# Binder mutations at the interface with an HPr domain-containing protein

The target is an HPr domain-containing protein from Eubacteriales.

Target sequence: MYGEQRRGIDVMVRAELIVMNEQGIHLGPANTIANLADKFESQIHFKTEYMDVSAKSIINLISGTFRQGDKIICECIGPDEEEALAAMKDLLSGDLEEKKI

Starting minibinder sequence: SKSKKEIEKYYKKARKIILKAAKEAIKEGATEEEARKMISEAVVEAADLMKDNGFSDREIANIIMRALKELLKQPLFKEVAEELLKRINKLLN

The two are predicted to dock like this:
Amino acid sequence: MYGEQRRGIDVMVRAELIVMNEQGIHLGPANTIANLADKFESQIHFKTEYMDVSAKSIINLISGTFRQGDKIICECIGPDEEEALAAMKDLLSGDLEEKKI
Amino acid sequence: SKSKKEIEKYYKKARKIILKAAKEAIKEGATEEEARKMISEAVVEAADLMKDNGFSDREIANIIMRALKELLKQPLFKEVAEELLKRINKLLN
Repeated sequence: MYGEQRRGIDVMVRAELIVMNEQGIHLGPANTIANLADKFESQIHFKTEYMDVSAKSIINLISGTFRQGDKIICECIGPDEEEALAAMKDLLSGDLEEKKI
Repeated sequence: SKSKKEIEKYYKKARKIILKAAKEAIKEGATEEEARKMISEAVVEAADLMKDNGFSDREIANIIMRALKELLKQPLFKEVAEELLKRINKLLN
């Protein structure tokens, strides 16, 4: 199941997410995303047409210049991929600027 | 922690990646939005290269910021360079 080719086999889970933060994924939201992503064994990637960044990497997240309204594909691959995707969907549906631990 | 020589070596590599993307954007007649995506992609590529070679996020941030400052002189890239510099600089604080 893990690490398999995706053609004809469901070896990952994915969803389209929309960046809701007015200032995009800057350091605060990026840190929140990365800290949550680090709780999962699965690989977690935010993808666009030309970009593929690890959600576990703060520098990747802020360098992607993700802005409010941007559509990203969140891909999760691994033993807890369903839980990871659900967590990312829940996190990005809220206002990351006001998220508290 | 990386030595001064390794930092300078990877600054040259990161600069090359970023300036190559800038030159391509100019050659293709990119809009500011297209240029933003091309520069952002190049910065991510440079960051991944350094992370794969054991650089910390703080070391990567310093190196990338040096390279981005070279783009501030060109109107096509000024806005994206300022945006990235602002975002990345917060890692150093």

All structures and effects on binding described here are computed, not measured.

## The target's loops and the helices beside them

The first variant is R87I+K90W, in binder helix 4. R87 hydrogen-bonds to the backbone of target Q23, I25 and F66 and rests against H26, while binder K90 touches target L27. Predicted affinity is far lower, and the starting design stays. No reliable bound structure emerges. Isoleucine cannot make arginine's side-chain hydrogen bonds and tryptophan may crowd the site, but the effects cannot be separated.

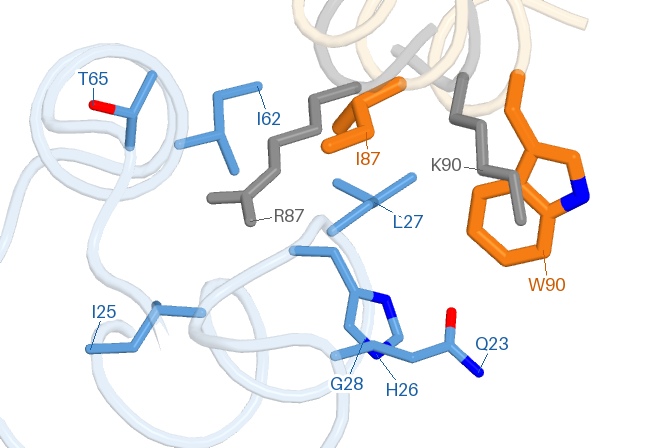
R87I+K90W laid onto the starting pose, with old side chains gray, new ones orange and target residues, including Q23, I25, H26 and L27, blue. Here and below, any dashes link polar atoms that lie close in one sampled model; the text follows the consensus of the predictions, so the two can differ.

In E33K+L84T, the original E33 of binder helix 2 forms a salt bridge with target R67, and L84 of helix 4 lies against target S63 and T65. The pair is predicted to diminish binding greatly and is dropped. The binder's placement becomes uncertain. Repulsion from target R67, poorer packing by the small, polar threonine, or both could be responsible.

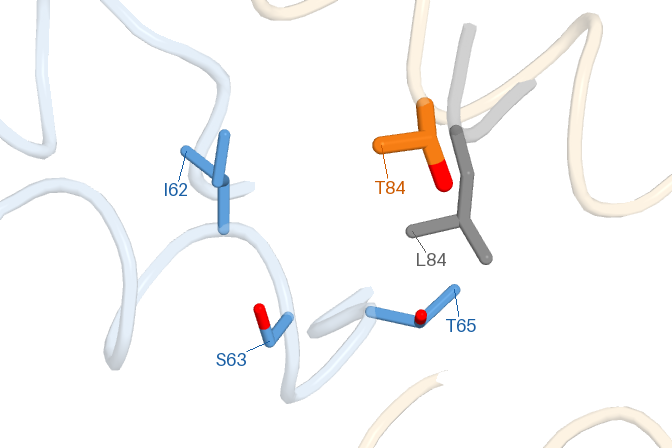
L84T beside target I62, S63 and T65.

Next comes K37T+L91A. K37, in binder helix 2, has no steady partner, whereas L91, in helix 4, sits among target L27, I58, I59 and I62. This variant is predicted to be very harmful, so the starting design remains. No dependable complex is obtained. Alanine probably leaves the hydrophobic patch uncovered, although K37T may contribute.

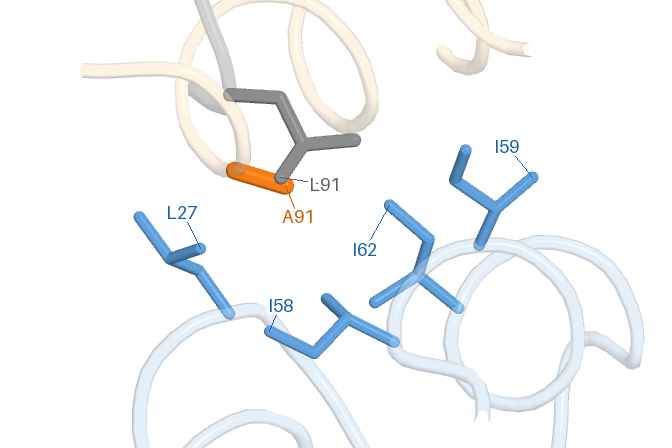
L91A among target L27, I58, I59 and I62.

E41K+L91F replaces E41, which leans on target Y50 and M51 from helix 2, and the same leucine on the hydrophobic patch. Predicted affinity is higher, making this the best design so far. K41 only grazes target Y50 and M51, and F91 contacts target L27, I58 and I59. Binder V43, R87 and K90 lose their packing with target S63, H26 and L27, respectively. The aromatic ring may cover the patch better, but neither mutation is tested alone.

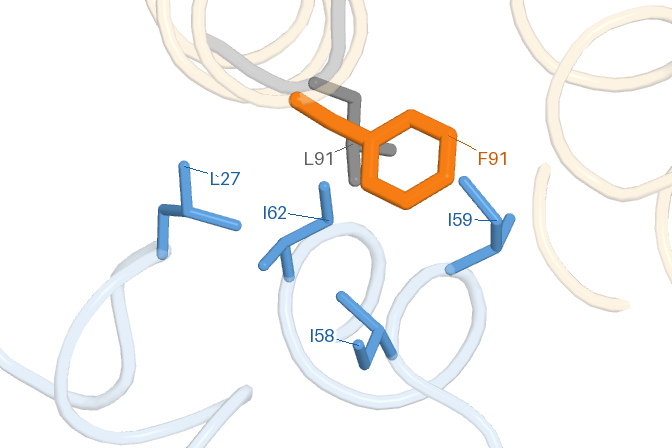
L91F against target L27, I58, I59 and I62.

## The target's strands and the T65–R67 loop

V44G alters a helix 2 residue that nestles against target V53 and S63. It is predicted to diminish binding sharply and is not kept. The binder no longer docks convincingly. Glycine removes the nonpolar side chain and tends to destabilize helices, and either effect could account for the loss.

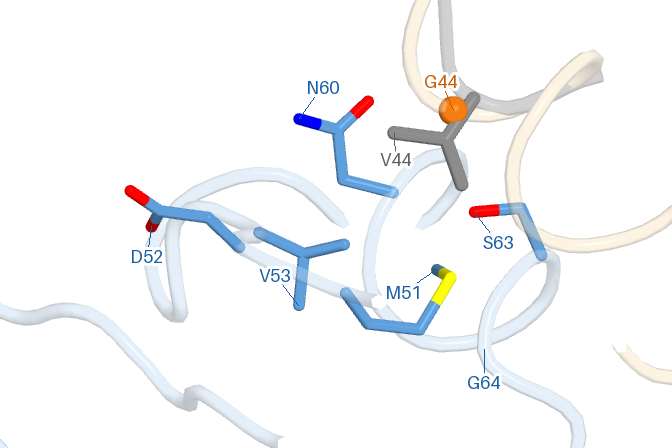
V44G facing target M51, V53, N60 and S63.

R36Q, also in helix 2, replaces an arginine that hydrogen-bonds to the side chain and backbone of target T65 and lies against the like-charged target R67. Predicted affinity is about the same, and R36 stays. Q36 hydrogen-bonds to target R67, which loses its salt bridge with binder E33. The new bond and reduced repulsion may offset the lost interactions.

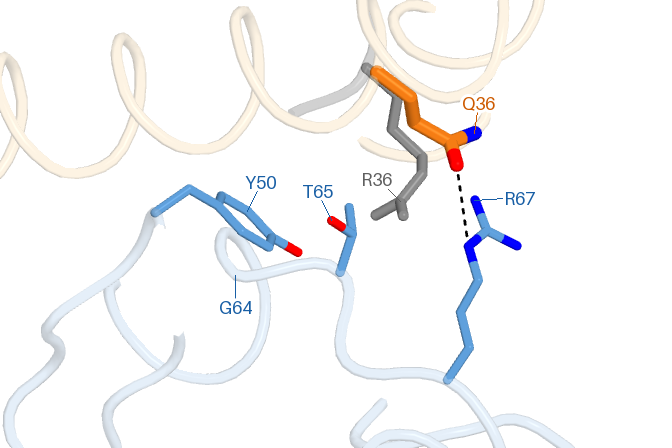
R36Q near target Y50, T65 and R67.

R87K changes a helix 4 arginine that now hydrogen-bonds to the backbone of target I25 and I62 and rests on I62. The mutation is predicted to be harmless, though it brings no gain and is not adopted. K87 still touches target I62 but lacks the backbone bonds, and the bridge from binder E33 to target R67 disappears. These particular interactions therefore seem dispensable.

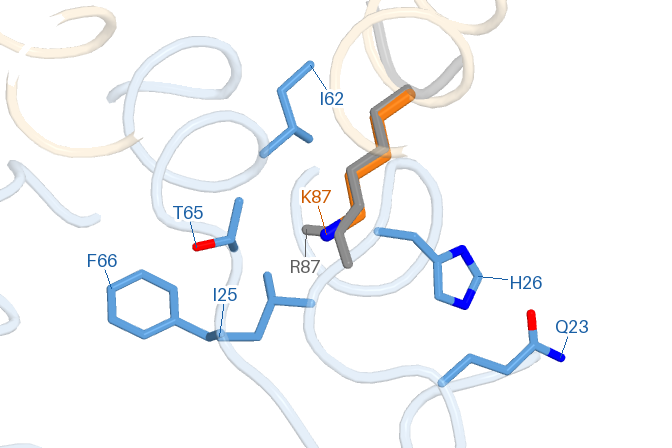
R87K beside target Q23, I25, I62 and F66.

L84K+R87K combines that substitution with replacement of the leucine lying against target S63 and T65. Predicted affinity falls steeply, and the pair is discarded. There is no trustworthy bound structure to inspect. Because R87K alone is tolerated in this background, L84K is the likely cause, perhaps because it puts a charge where close packing excludes water.

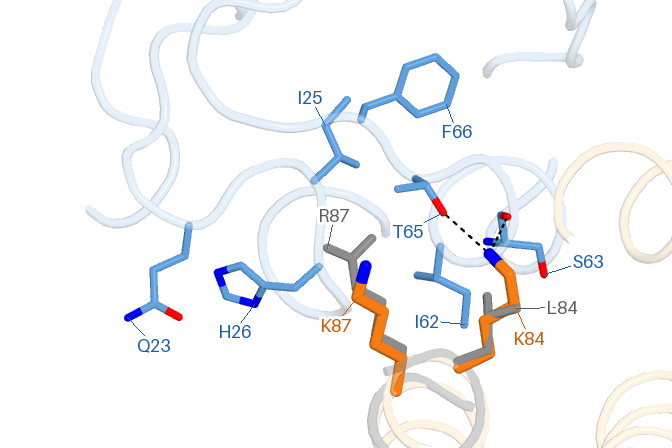
L84K+R87K near target I25, I62, S63 and T65.

## Target L27, the isoleucine patch and R67

F91W enlarges the helix 4 ring that touches target L27, I58 and I59. It is predicted to diminish binding, so F91 remains. W91 keeps those partners and reaches target I62. Binder A47 and I88 gain contact with target I59, and binder K90 with target L27, while binder D57 loses its contact with I59. The added contacts do not explain the decline, though the larger ring may shift the binder into a poorer fit.

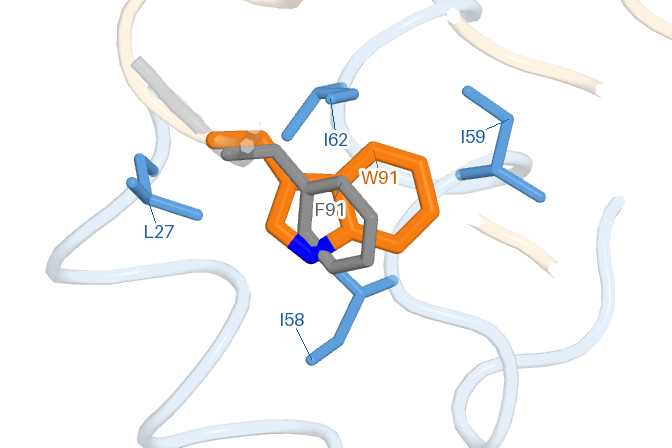
F91W among target L27, I58, I59 and I62.

K90D reverses the charge of a helix 4 residue that only brushes target L27. The mutation is predicted to boost binding and joins E41K+L91F in the best design so far. D90 settles against target L27, and binder R36 gains a hydrogen bond to target Y50. The shorter side chain may fit better here, but no salt bridge appears to explain a preference for negative charge.

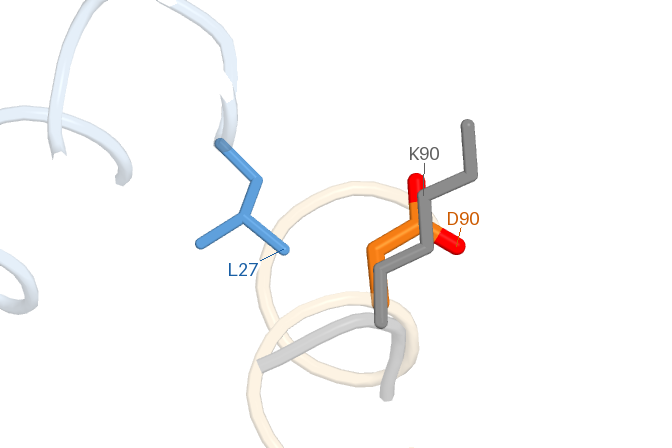
K90D next to target L27.

R36E reverses a charge in helix 2, where the arginine hydrogen-bonds to target Y50 and T65 and sits close to target R67. Predicted affinity is essentially unchanged, and the mutation is set aside. E36 forms a salt bridge with target R67, but binder E33 loses its own. Binder K37 also loses a bridge to target E49, and binder S40 a bond to the backbone of target G64. The new charge pair seems merely to replace existing interactions.

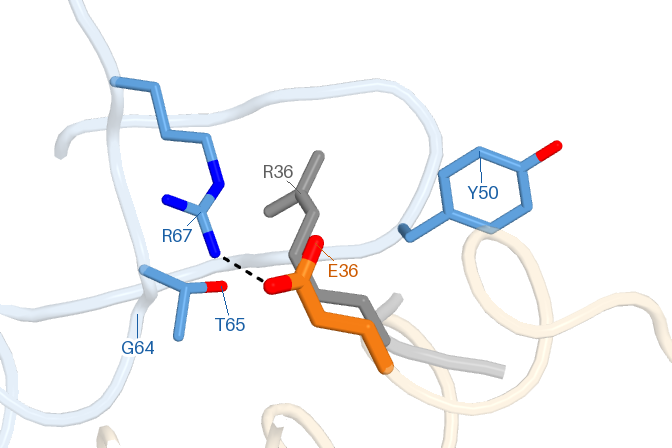
R36E beside target Y50, G64, T65 and R67.

R36M+F91D replaces that same arginine along with the phenylalanine on target L27, I58 and I59. The combination is predicted to be severely harmful and is not carried forward. The complex cannot be modelled with confidence. Since position 36 tolerates glutamine and glutamate, suspicion falls on F91D, which would press a carboxylate against nonpolar side chains. Methionine's own effect is untested, however.

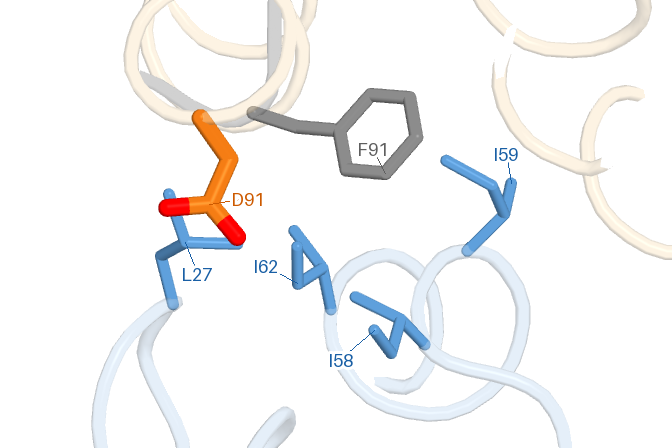
F91D facing target L27, I58, I59 and I62.

## Around target I59 and I62

I60Q changes a residue of binder helix 3 that scarcely reaches target I59. It is predicted to be helpful, and the best design so far becomes E41K+I60Q+K90D+L91F. Q60 makes fuller contact with target I59. Glutamine is longer and more flexible than isoleucine, so it may lay its methylene groups against the target while keeping its amide in water.

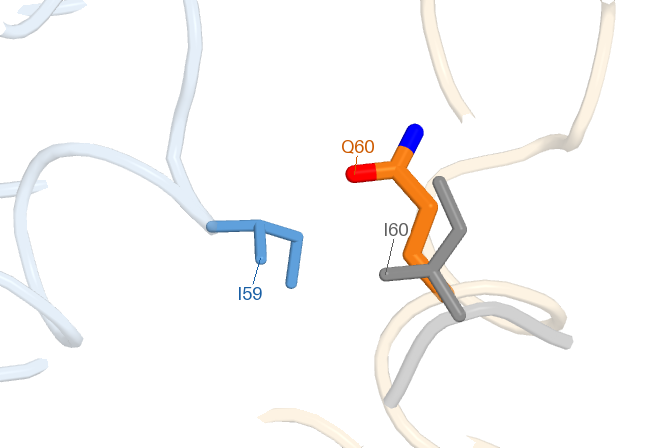
I60Q next to target I59.

A47I enlarges a helix 2 alanine in light contact with target I59 and N60. Predicted affinity is lower, and alanine is retained. I47 presses against target I59, but binder D57, Q60 and F91 all lose contact with that residue. Binder K41, K51 and E79 gain interactions with target Y50, S57 and R67, respectively. The branched side chain probably displaces neighbors that were better placed.

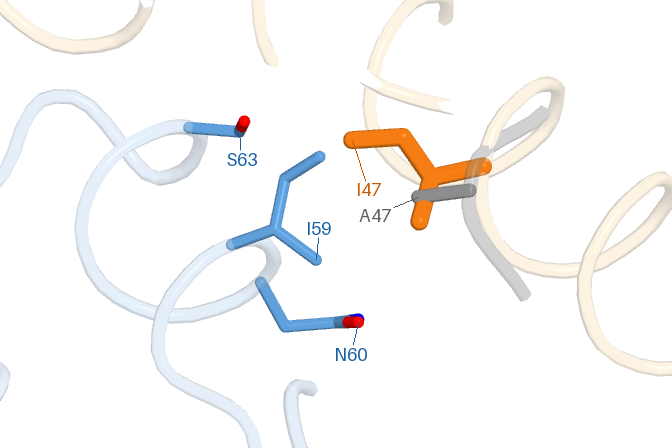
A47I facing target I59, N60 and S63.

I64L exchanges isomers at a helix 3 position that skims target I59. The predicted effect on binding is neutral, so I64 stays. Leucine touches the target just as lightly, which suggests that side-chain branching matters little at this fringe of the interface.

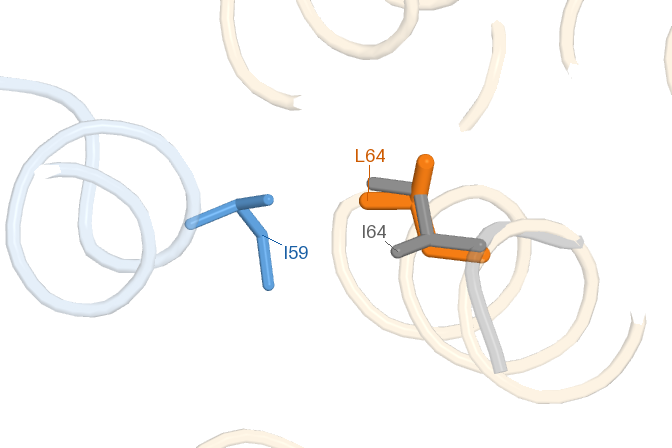
I64L near target I59.

A61W replaces a helix 3 alanine that likewise has only glancing contact with target I59. Predicted affinity is much lower, and the variant is dropped. W61 lies across target I58, I59 and I62. Binder A47 gains contact with target I59 as binder D57 loses it. Binder S40 now rests on target G64 but loses its hydrogen bond to that backbone and its packing with target T65. The bulky ring may act as a wedge that disturbs the wider interface.

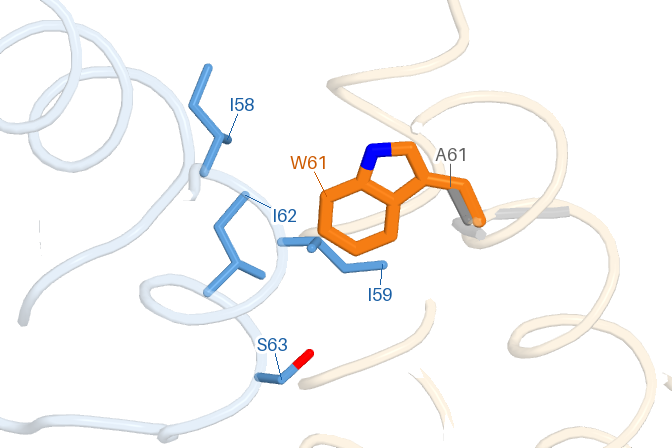
A61W against target I58, I59, I62 and S63.

R87K is also tested in the current background, where the arginine hydrogen-bonds to the backbone of target Q23, I25, I62 and F66 and leans on I62. Predicted affinity holds about level, and R87 is kept. K87 contacts target H26 and I62 without those bonds, and binder E33 again loses its bridge to target R67. A long, positively charged side chain appears sufficient here.

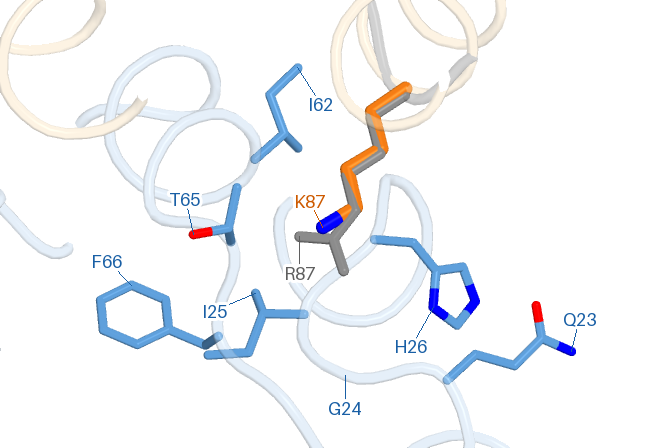
R87K among target Q23, I25, H26, I62 and F66.

## The whole interface

The best design overall carries E41K+I60Q+K90D+L91F. Its predicted affinity is far higher than that of the starting design, and its interface is modelled with confidence.

Final sequence: SKSKKEIEKYYKKARKIILKAAKEAIKEGATEEEARKMISKAVVEAADLMKDNGFSDREQANIIMRALKELLKQPLFKEVAEELLKRINDFLN

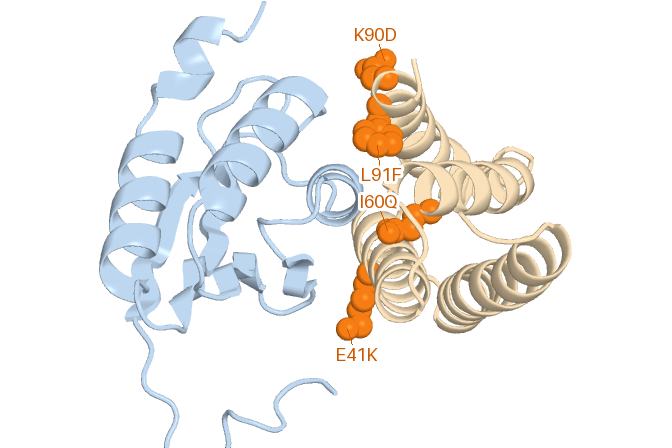
The final complex, with the target pale blue, the binder pale orange and side chains that differ from the start as orange spheres.

The predictions favor a binder anchored by well-fitted nonpolar side chains: V44 on target M51, V53 and S63, L84 on target S63 and T65, and F91 on target L27, I58 and I59. Glycine at 44 and tryptophan at 91 are disfavored, as are the paired mutations that put threonine or lysine at 84, or alanine or aspartate at 91. Around target I59, the predictions favor glutamine at binder position 60 and small residues at 47 and 61. Beside target L27, they prefer aspartate to lysine at binder position 90.

Polar contacts surround these anchors. Binder S40 hydrogen-bonds to target S63, G64 and T65, binder D48 hydrogen-bonds to target N60, and binder E33 and E83 pair with target R67, although none of these binder residues is mutated alone. Binder position 36 accepts arginine, glutamine or glutamate, and 87 accepts arginine or lysine. Above all, the predictions argue against stripping the nonpolar anchors or adding bulk around target I59, where a larger side chain can make new contacts and still lower predicted affinity.